The target is a response regulator receiver from Desulfurispirillum indicum.

Target sequence: MEVEEILKNKSVLIVEDEPLTRQMLARILSFRVGEVIVAANGKEGLELFHSRNPDIILSDLEMPVMNGADMIRAIRQVSPDKPIVVITAFDDDEHLACEADCVLVKPIFKKELLGVLAAVAQKL

Starting nanobody, numbered sequentially along the chain: DVQLVESGGGLVQPGGSLRLSCAASESISRMHMLAWYRQGPGEQRELVAVILKGGGTYYADSVKGRFTISRDNAKNMVYLLMSNLRPEDTAVYYCNRHENAPWGQGTQVTVSS

Predicted complex (target, then binder):
Amino acid sequence: MEVEEILKNKSVLIVEDEPLTRQMLARILSFRVGEVIVAANGKEGLELFHSRNPDIILSDLEMPVMNGADMIRAIRQVSPDKPIVVITAFDDDEHLACEADCVLVKPIFKKELLGVLAAVAQKL
Amino acid sequence: DVQLVESGGGLVQPGGSLRLSCAASESISRMHMLAWYRQGPGEQRELVAVILKGGGTYYADSVKGRFTISRDNAKNMVYLLMSNLRPEDTAVYYCNRHENAPWGQGTQVTVSS
Repeated sequence: MEVEEILKNKSVLIVEDEPLTRQMLARILSFRVGEVIVAANGKEGLELFHSRNPDIILSDLEMPVMNGADMIRAIRQVSPDKPIVVITAFDDDEHLACEADCVLVKPIFKKELLGVLAAVAQKL
Repeated sequence: DVQLVESGGGLVQPGGSLRLSCAASESISRMHMLAWYRQGPGEQRELVAVILKGGGTYYADSVKGRFTISRDNAKNMVYLLMSNLRPEDTAVYYCNRHENAPWGQGTQVTVSS
């Protein structure tokens, strides 16, 4: 099944505080997923998780207000199996030990991102 | 520093099969993602297959149904079983944790009649 066939009916919540990175991620996913939902921080991300019930969460780990790790822990208490992909600048054991289904290290490569999202989506 | 060493490439006729191996210098059990990539002559490197720590997989459309990725955490090995090979599968194949990790030398697969 093609990436587009796997993802075209899925909603993805992007949680990223940096506006240009957020816009880039949304652009990569537009026309490839059924819906893109954007949040600028972990608090907004958690609110949108509750109100919109996205199929997949794509979150930066380092954010002000509420960081990605705290947001992920809160989500896991409610939905232990929610597909979560984390983006980080750091390739070390502390950041790789988070509760995400996959961790991607910046800079983000489009085909790698889409492949990982398709892989986590197939768990649904 | 994780080293990933590819092997198992070779010359094969169309319709043939090969199994590529990737040996890791460290435990792969905590790695969230392992993947195979390939670079054909004059082409950019492309993602071929992904396997996640939890077992989820992804395959590029060009190889789906013909290639199978697997991992053996106990042996620190990643595999790519390639079946029904085509000339278009000719490439150097690489195993890696993600695009930004250091690349190995790869293993050459040549499909020629």

All structures and outcomes here are computed rather than measured, with each effect judged by comparing predicted interfaces.

Q: What does T57→I do? In the binder's CDR2 loop, T57 hydrogen bonds through its backbone to Q122 on a target helix.

A: Predicted affinity is higher, and this mutant replaces the starting design as the reference, the design that mutations are made on and compared with. I57 keeps the same backbone bond, so the contacts don't explain the gain.

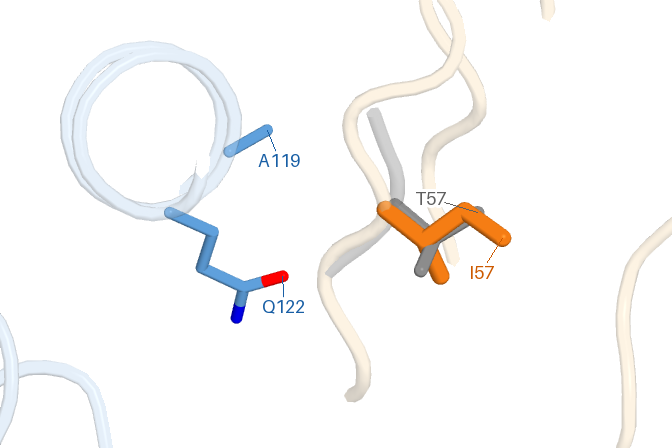
T57→I beside target A119 and Q122, with the old side chain in gray, the new one in orange and target residues in blue. Throughout, dashed lines are the polar contacts of just the one model drawn; the text follows the consensus of the predictions, so the two can differ.

Q: How does N100→W fare? This CDR3 asparagine hydrogen bonds to the target backbone at V105 and P107, and rests against P107.

A: The calculation strongly disfavors it. Tryptophan lies against target V105, P107 and F109 and keeps the bond to V105, but the bond to P107 is lost, along with contacts elsewhere. The bulky ring may unsettle the wider fit.

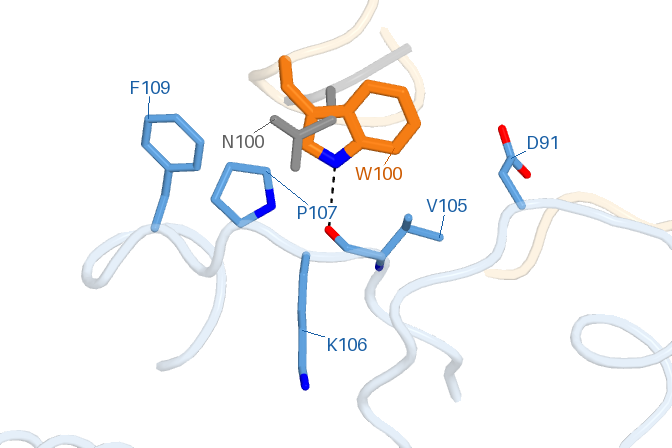
N100→W with target V105, K106, P107 and F109.

Q: What about M33→L + I57→T + E99→R? M33 in CDR1 touches target C102, E112 and V116, and I57 has its backbone bond to Q122. E99 in CDR3 meets target F109 and E112, bonding to the latter through its backbone despite their like charges.

A: The combination is expected to hurt. R99 forms a salt bridge with E112, but L33 reaches only C102, T57 just grazes the helix, and binder Y58 loses target A118 and A119. Lost packing may outweigh the new charge pair, though no single mutation can be blamed.

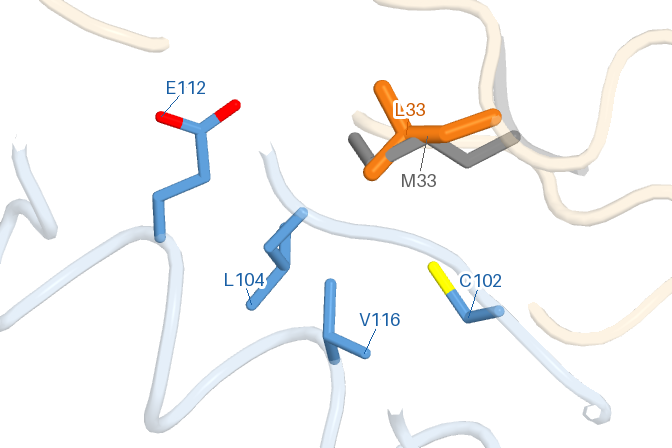
M33→L with target C102, L104, E112 and V116.

Q: What happens with G56→M + Y58→L + E99→W? In CDR2, G56 only brushes target A119, while Y58 lies across V3, G115, A118 and A119. E99 sits against target F109 and E112.

A: Predicted affinity is far lower. The binder cannot be placed reliably, so there are no new contacts to interpret, and the three effects cannot be separated.

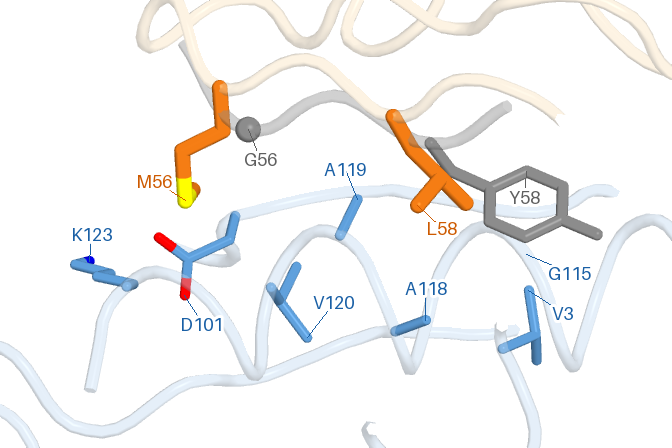
Y58→L and G56→M with target V3, G115, A118, A119 and K123.

Q: How about L52→I + Y58→M + R97→P? L52 in CDR2 nestles against target C102, A119 and V120, and Y58 covers the neighboring helical patch. R97 in CDR3 makes a salt bridge with target D91.

A: This mutant is heavily disfavored by the calculation. I52 keeps leucine's partners, but M58 reaches only V3 and G115. The salt bridge disappears, as does the hydrogen bond from binder H98 to D91. Both the thinner packing and the release of D91 could contribute.

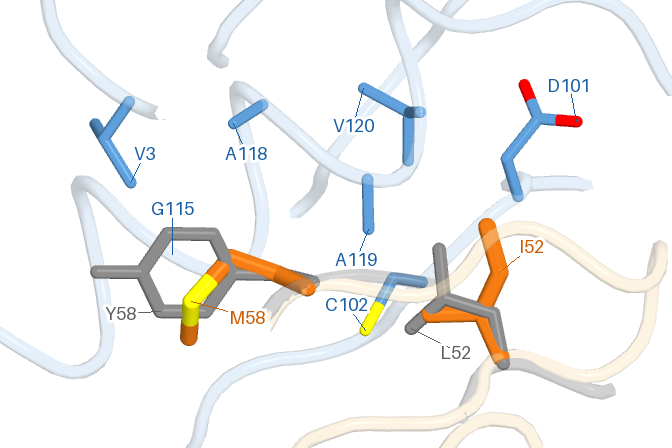
Y58→M and L52→I with target V3, C102, G115, A118, A119 and V120.

Q: What does Y58→E do? It puts a carboxylate in place of the ring that covers target V3, G115, A118 and A119.

A: It is expected to hurt badly, and no dependable binding mode emerges. These small, nonpolar target residues probably offer a flat bed for a ring and little to compensate a buried charge.

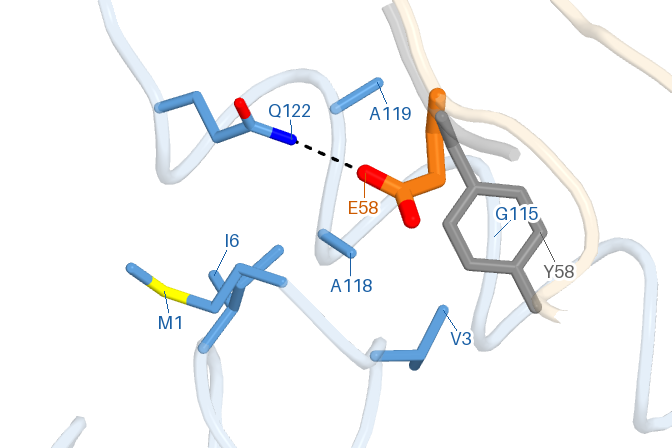
Y58→E with target V3, G115, A118 and A119.

Q: And G56→D? The binder's glycine has no side chain and makes only glancing contact with target A119.

A: Predicted affinity is lower. D56 touches A119 and forms a salt bridge with target K123, but it also lands near the negative target D101. Binder M33 and L52 both lose some packing. Repulsion and a looser fit may cost more than the bridge returns.

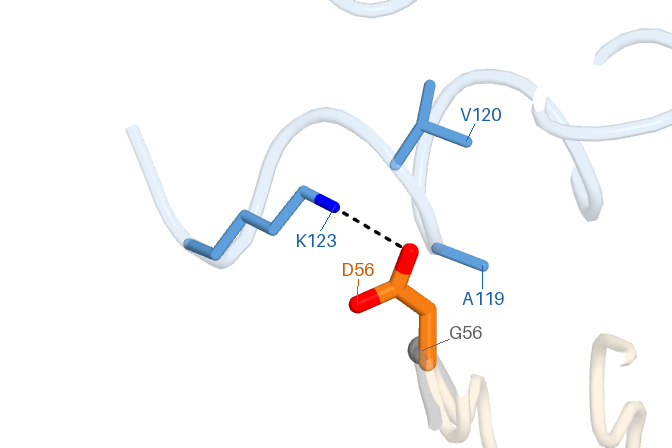
G56→D with target A119, V120 and K123.

Q: What comes of N100→Y? Here a phenol ring replaces the amide that bonds to the target backbone at V105 and P107.

A: The calculation disfavors it by a wide margin. Y100 leans on target P107 and F109 but makes neither hydrogen bond, and binder H98 loses its bond to target D91. As with tryptophan, aromatic contact seems a poor trade for well-placed polar bonds.

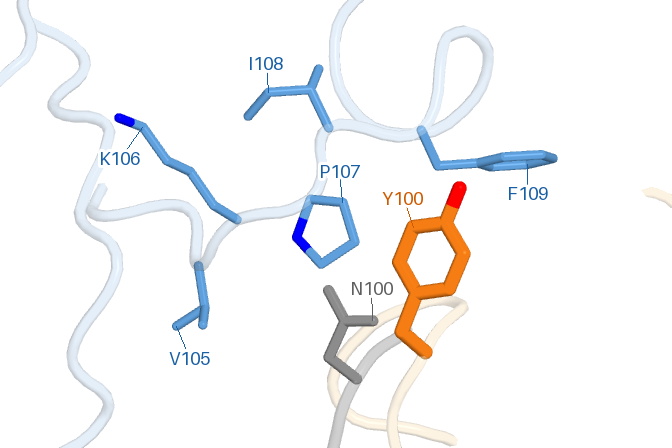
N100→Y with target V105, P107 and F109.

Q: How does H32→Y + H98→P + E99→A fare? H32 in CDR1 bonds to the target backbone at L96 and A100 and touches the strand residues C102 and V103. In CDR3, H98 bonds to target D91 and contacts V105, while E99 meets F109 and E112.

A: Predicted affinity drops sharply, and the model finds no trustworthy arrangement of the complex. Proline cannot make histidine's side-chain bond and might distort CDR3, but this mutant doesn't isolate a cause.

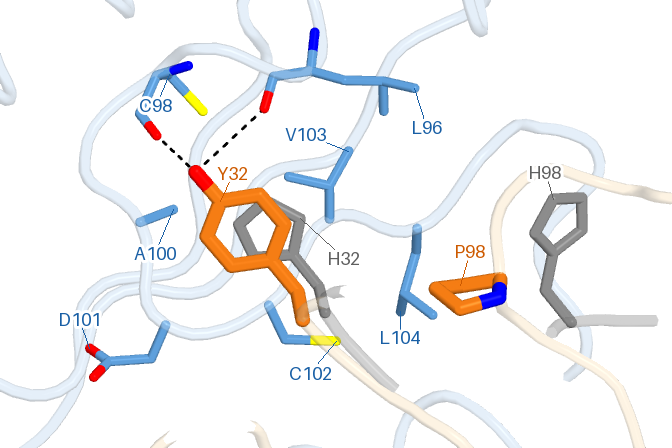
H32→Y and H98→P with target L96, A100, C102 and V103.

Q: What about H32→N alone? A smaller polar side chain takes over from the ring that bonds to target L96 and A100 and rests on C102 and V103.

A: This is expected to hurt a great deal. N32 holds on to L96 and C102 but loses A100 and V103, which suggests it is too small to span the site.

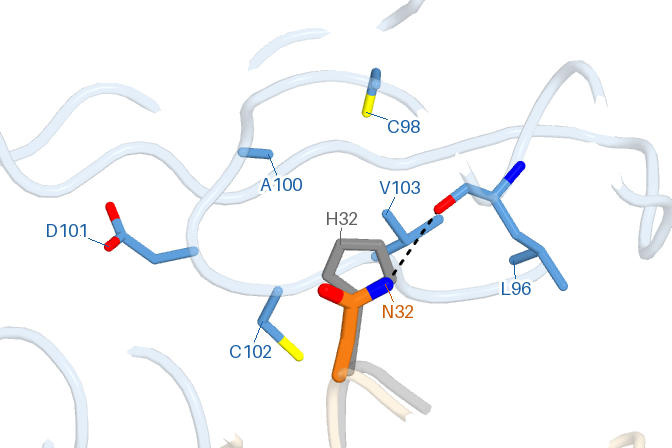
H32→N with target L96, A100, C102 and V103.

Q: What does I57→N do? The binder's isoleucine engages target Q122 through a backbone hydrogen bond.

A: It is disfavored by the calculation. The bond survives, so again the contacts offer no explanation. Isoleucine now outranks both threonine and asparagine, perhaps because a branched, nonpolar side chain supports the local shape of CDR2.

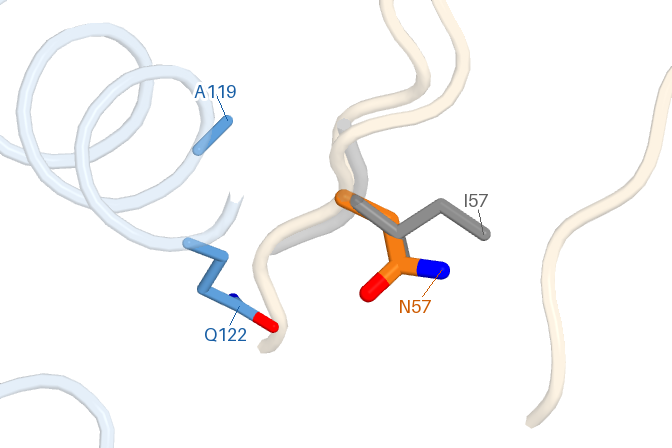
I57→N with target A119 and Q122.

Q: How does Y58→L fare by itself? Leucine offers a nonaromatic, hydrophobic side chain where tyrosine contacts target V3, G115, A118 and A119.

A: Predicted affinity is much lower, and the binder's placement becomes uncertain. Taken with the glutamate result, this suggests that the patch needs the breadth of a ring as well as a nonpolar surface.

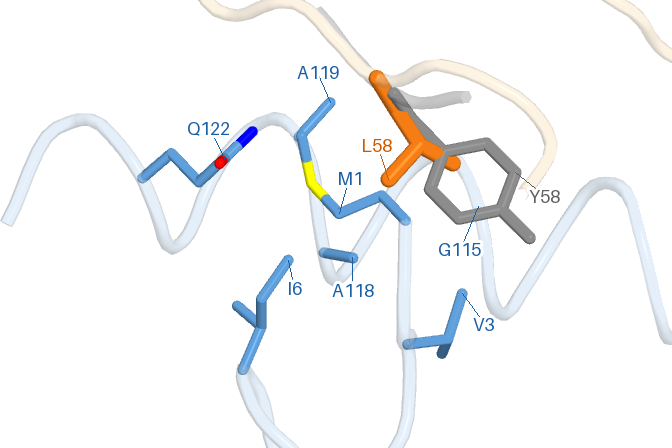
Y58→L with target V3, G115, A118 and A119.

Q: What happens with L52→Y + G56→S + N100→V? L52 sits among target C102, A119 and V120, G56 skims A119, and N100 bonds to the target backbone at V105 and P107.

A: The calculation strongly disfavors the trio and gives no reliable structure. Tyrosine may crowd position 52, and valine's side chain cannot hydrogen bond, but neither idea is tested separately here.

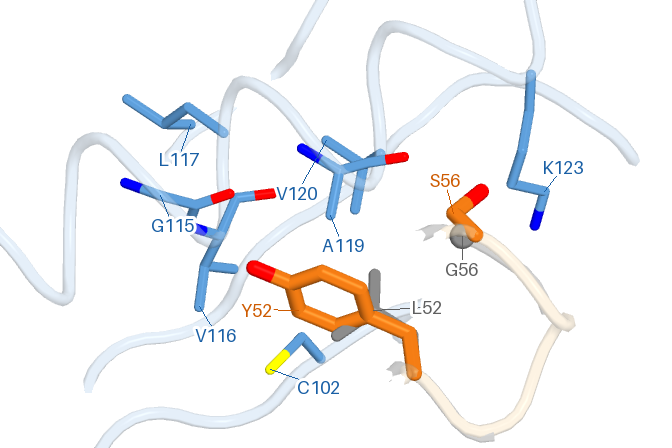
L52→Y and G56→S laid onto the reference's pose, with target C102, V116, A119, V120 and K123.

Q: What about L52→V + I57→W + Y58→F? All three face the same target helix: L52 at A119 and V120, I57 at Q122, and Y58 at G115, A118 and A119.

A: Together they are expected to hurt severely. F58 keeps all of tyrosine's partners and adds target I6, and binder G54 gains a backbone bond with target D101. However, V52 no longer reaches V120, W57 loses the Q122 bond, and binder H98 lets go of target D91. Those losses may dominate, leaving the effect of phenylalanine alone unknown.

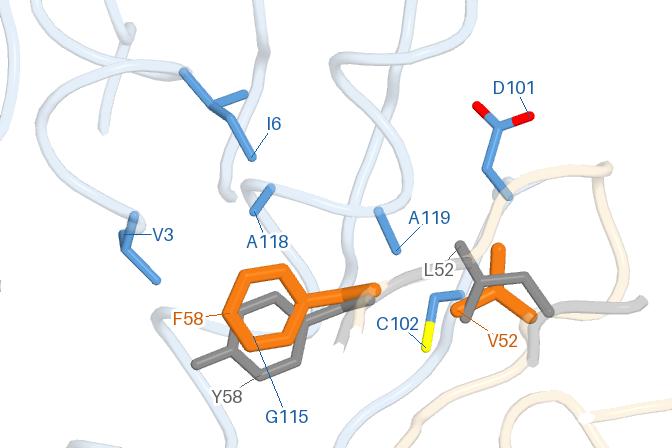
Y58→F and L52→V with target V3, I6, C102, G115, A118 and A119.

Q: What does L52→F do? The binder's leucine fits between C102 on the target's strand and A119 and V120 on its helix.

A: Predicted affinity falls steeply, with no well-defined complex to inspect. The space may be too tight for a ring. Mutants carrying isoleucine, valine or tyrosine here also fare poorly, though each has other mutations.

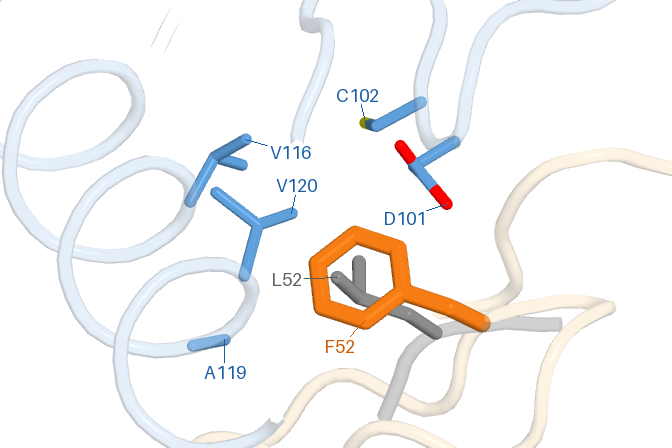
L52→F with target C102, V116, A119 and V120.

Q: How does E99→I fare? The binder's glutamate lies against target F109 and the likewise negative E112, to which its backbone hydrogen bonds.

A: The calculation favors it, and it joins T57→I in the new reference. I99 preserves both contacts and the backbone bond, so the gain probably comes from removing charge repulsion. The arginine, tryptophan and alanine mutants also remove that charge, but their companion mutations obscure any benefit.

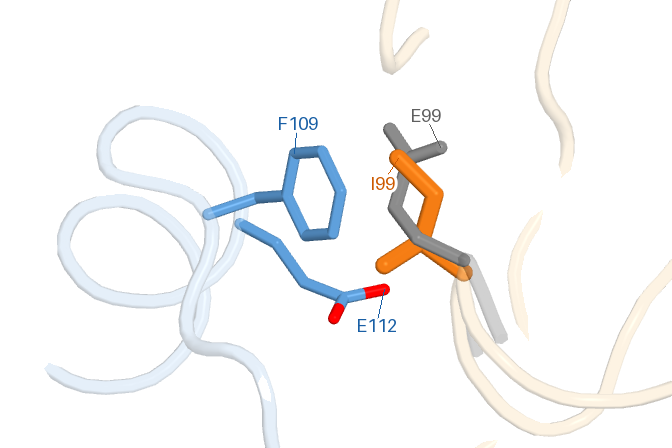
E99→I with target F109 and E112.

Q: What comes of H32→Y + L34→M + G56→Q? H32 bonds to the target backbone at L96 and A100 and touches C102 and V103. L34, also in CDR1, has no consistent target contact, and G56 hardly reaches target A119.

A: Predicted affinity is higher, and all three mutations enter the reference. Y32 bonds to the backbone of target L96 and C98 and nestles against L96, A100, C102 and V103. Q56 stretches along target A119, Q122 and K123 without aspartate's charge, while M34 stays out of the interface.

Broader contact at 32 and 56 is a plausible reason, but no one mutation can take the credit. H32→Y also appears in the strongly disfavored mutant with H98→P + E99→A, so a poor combination need not rule out each of its parts.

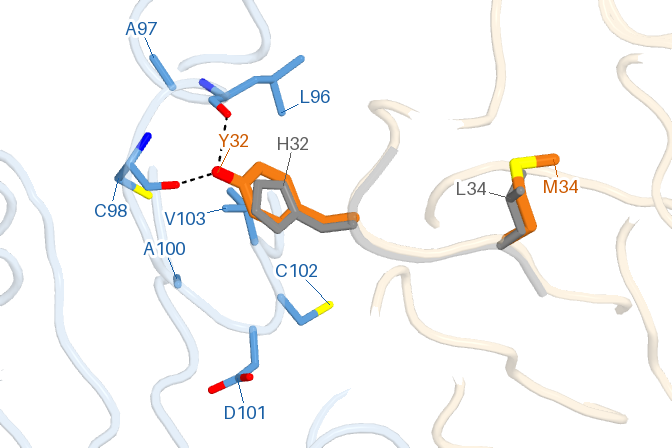
H32→Y and L34→M with target L96, C98, A100, C102 and V103.

Q: What does N100→K do? A long, positive side chain replaces the asparagine bonded to the target backbone at V105 and P107.

A: It is expected to hurt greatly, so the reference stands. K100 still touches P107 but makes neither bond. Tryptophan, tyrosine and lysine each lose at least one of these bonds, suggesting that the site depends on the geometry of asparagine's short amide.

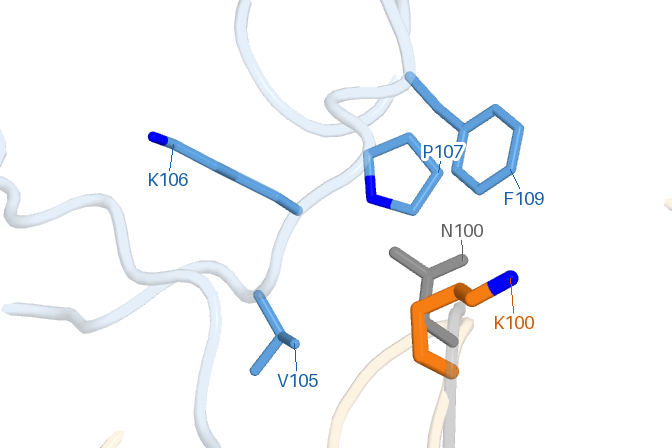
N100→K with target V105, K106, P107 and F109.

The best design overall carries H32→Y + L34→M + G56→Q + T57→I + E99→I, and its predicted affinity is far higher than the starting nanobody's, with a confidently modelled interface.

Final sequence: DVQLVESGGGLVQPGGSLRLSCAASESISRMYMMAWYRQGPGEQRELVAVILKGGQIYYADSVKGRFTISRDNAKNMVYLLMSNLRPEDTAVYYCNRHINAPWGQGTQVTVSS

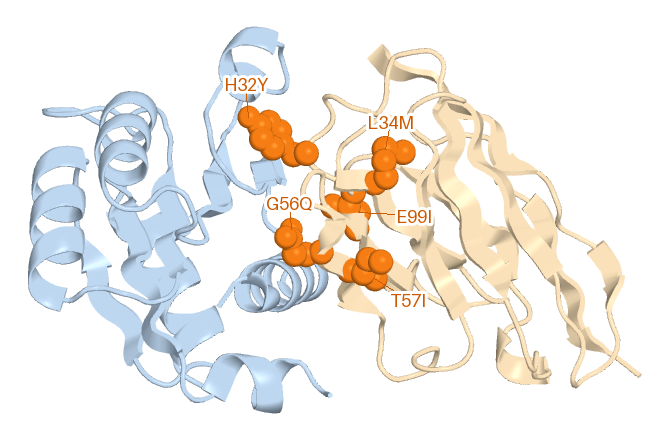
The whole final complex, with the target in pale blue, the binder in pale orange and side chains that differ from the start as orange spheres.

So what does this target want from a binder? The predictions favor closely fitted hydrophobic side chains over its strand and helices: an aromatic Y58 on target V3, G115 and A118, a leucine at 52 among C102, A119 and V120, and M33 against C102 and V116. Around that core they favor keeping the polar anchors, with binder N100 bonded to the target backbone at V105 and P107, and binder R97 and H98 holding target D91. Framework Y37 and K64 also bond to target E112 and M1, though neither is tested.

The calculation prefers isoleucine at binder position 57, and again at 99, where it removes a negative charge beside target E112. As a set with M34, it also favors a large hydrogen-bonding ring at 32 and a neutral glutamine at 56. It argues against acidic residues at 56, 58 and 99, leucine in place of the ring at 58, a ring at 52, shrinking 32 to asparagine, and trading the hydrogen bonds of N100 for bulk or charge.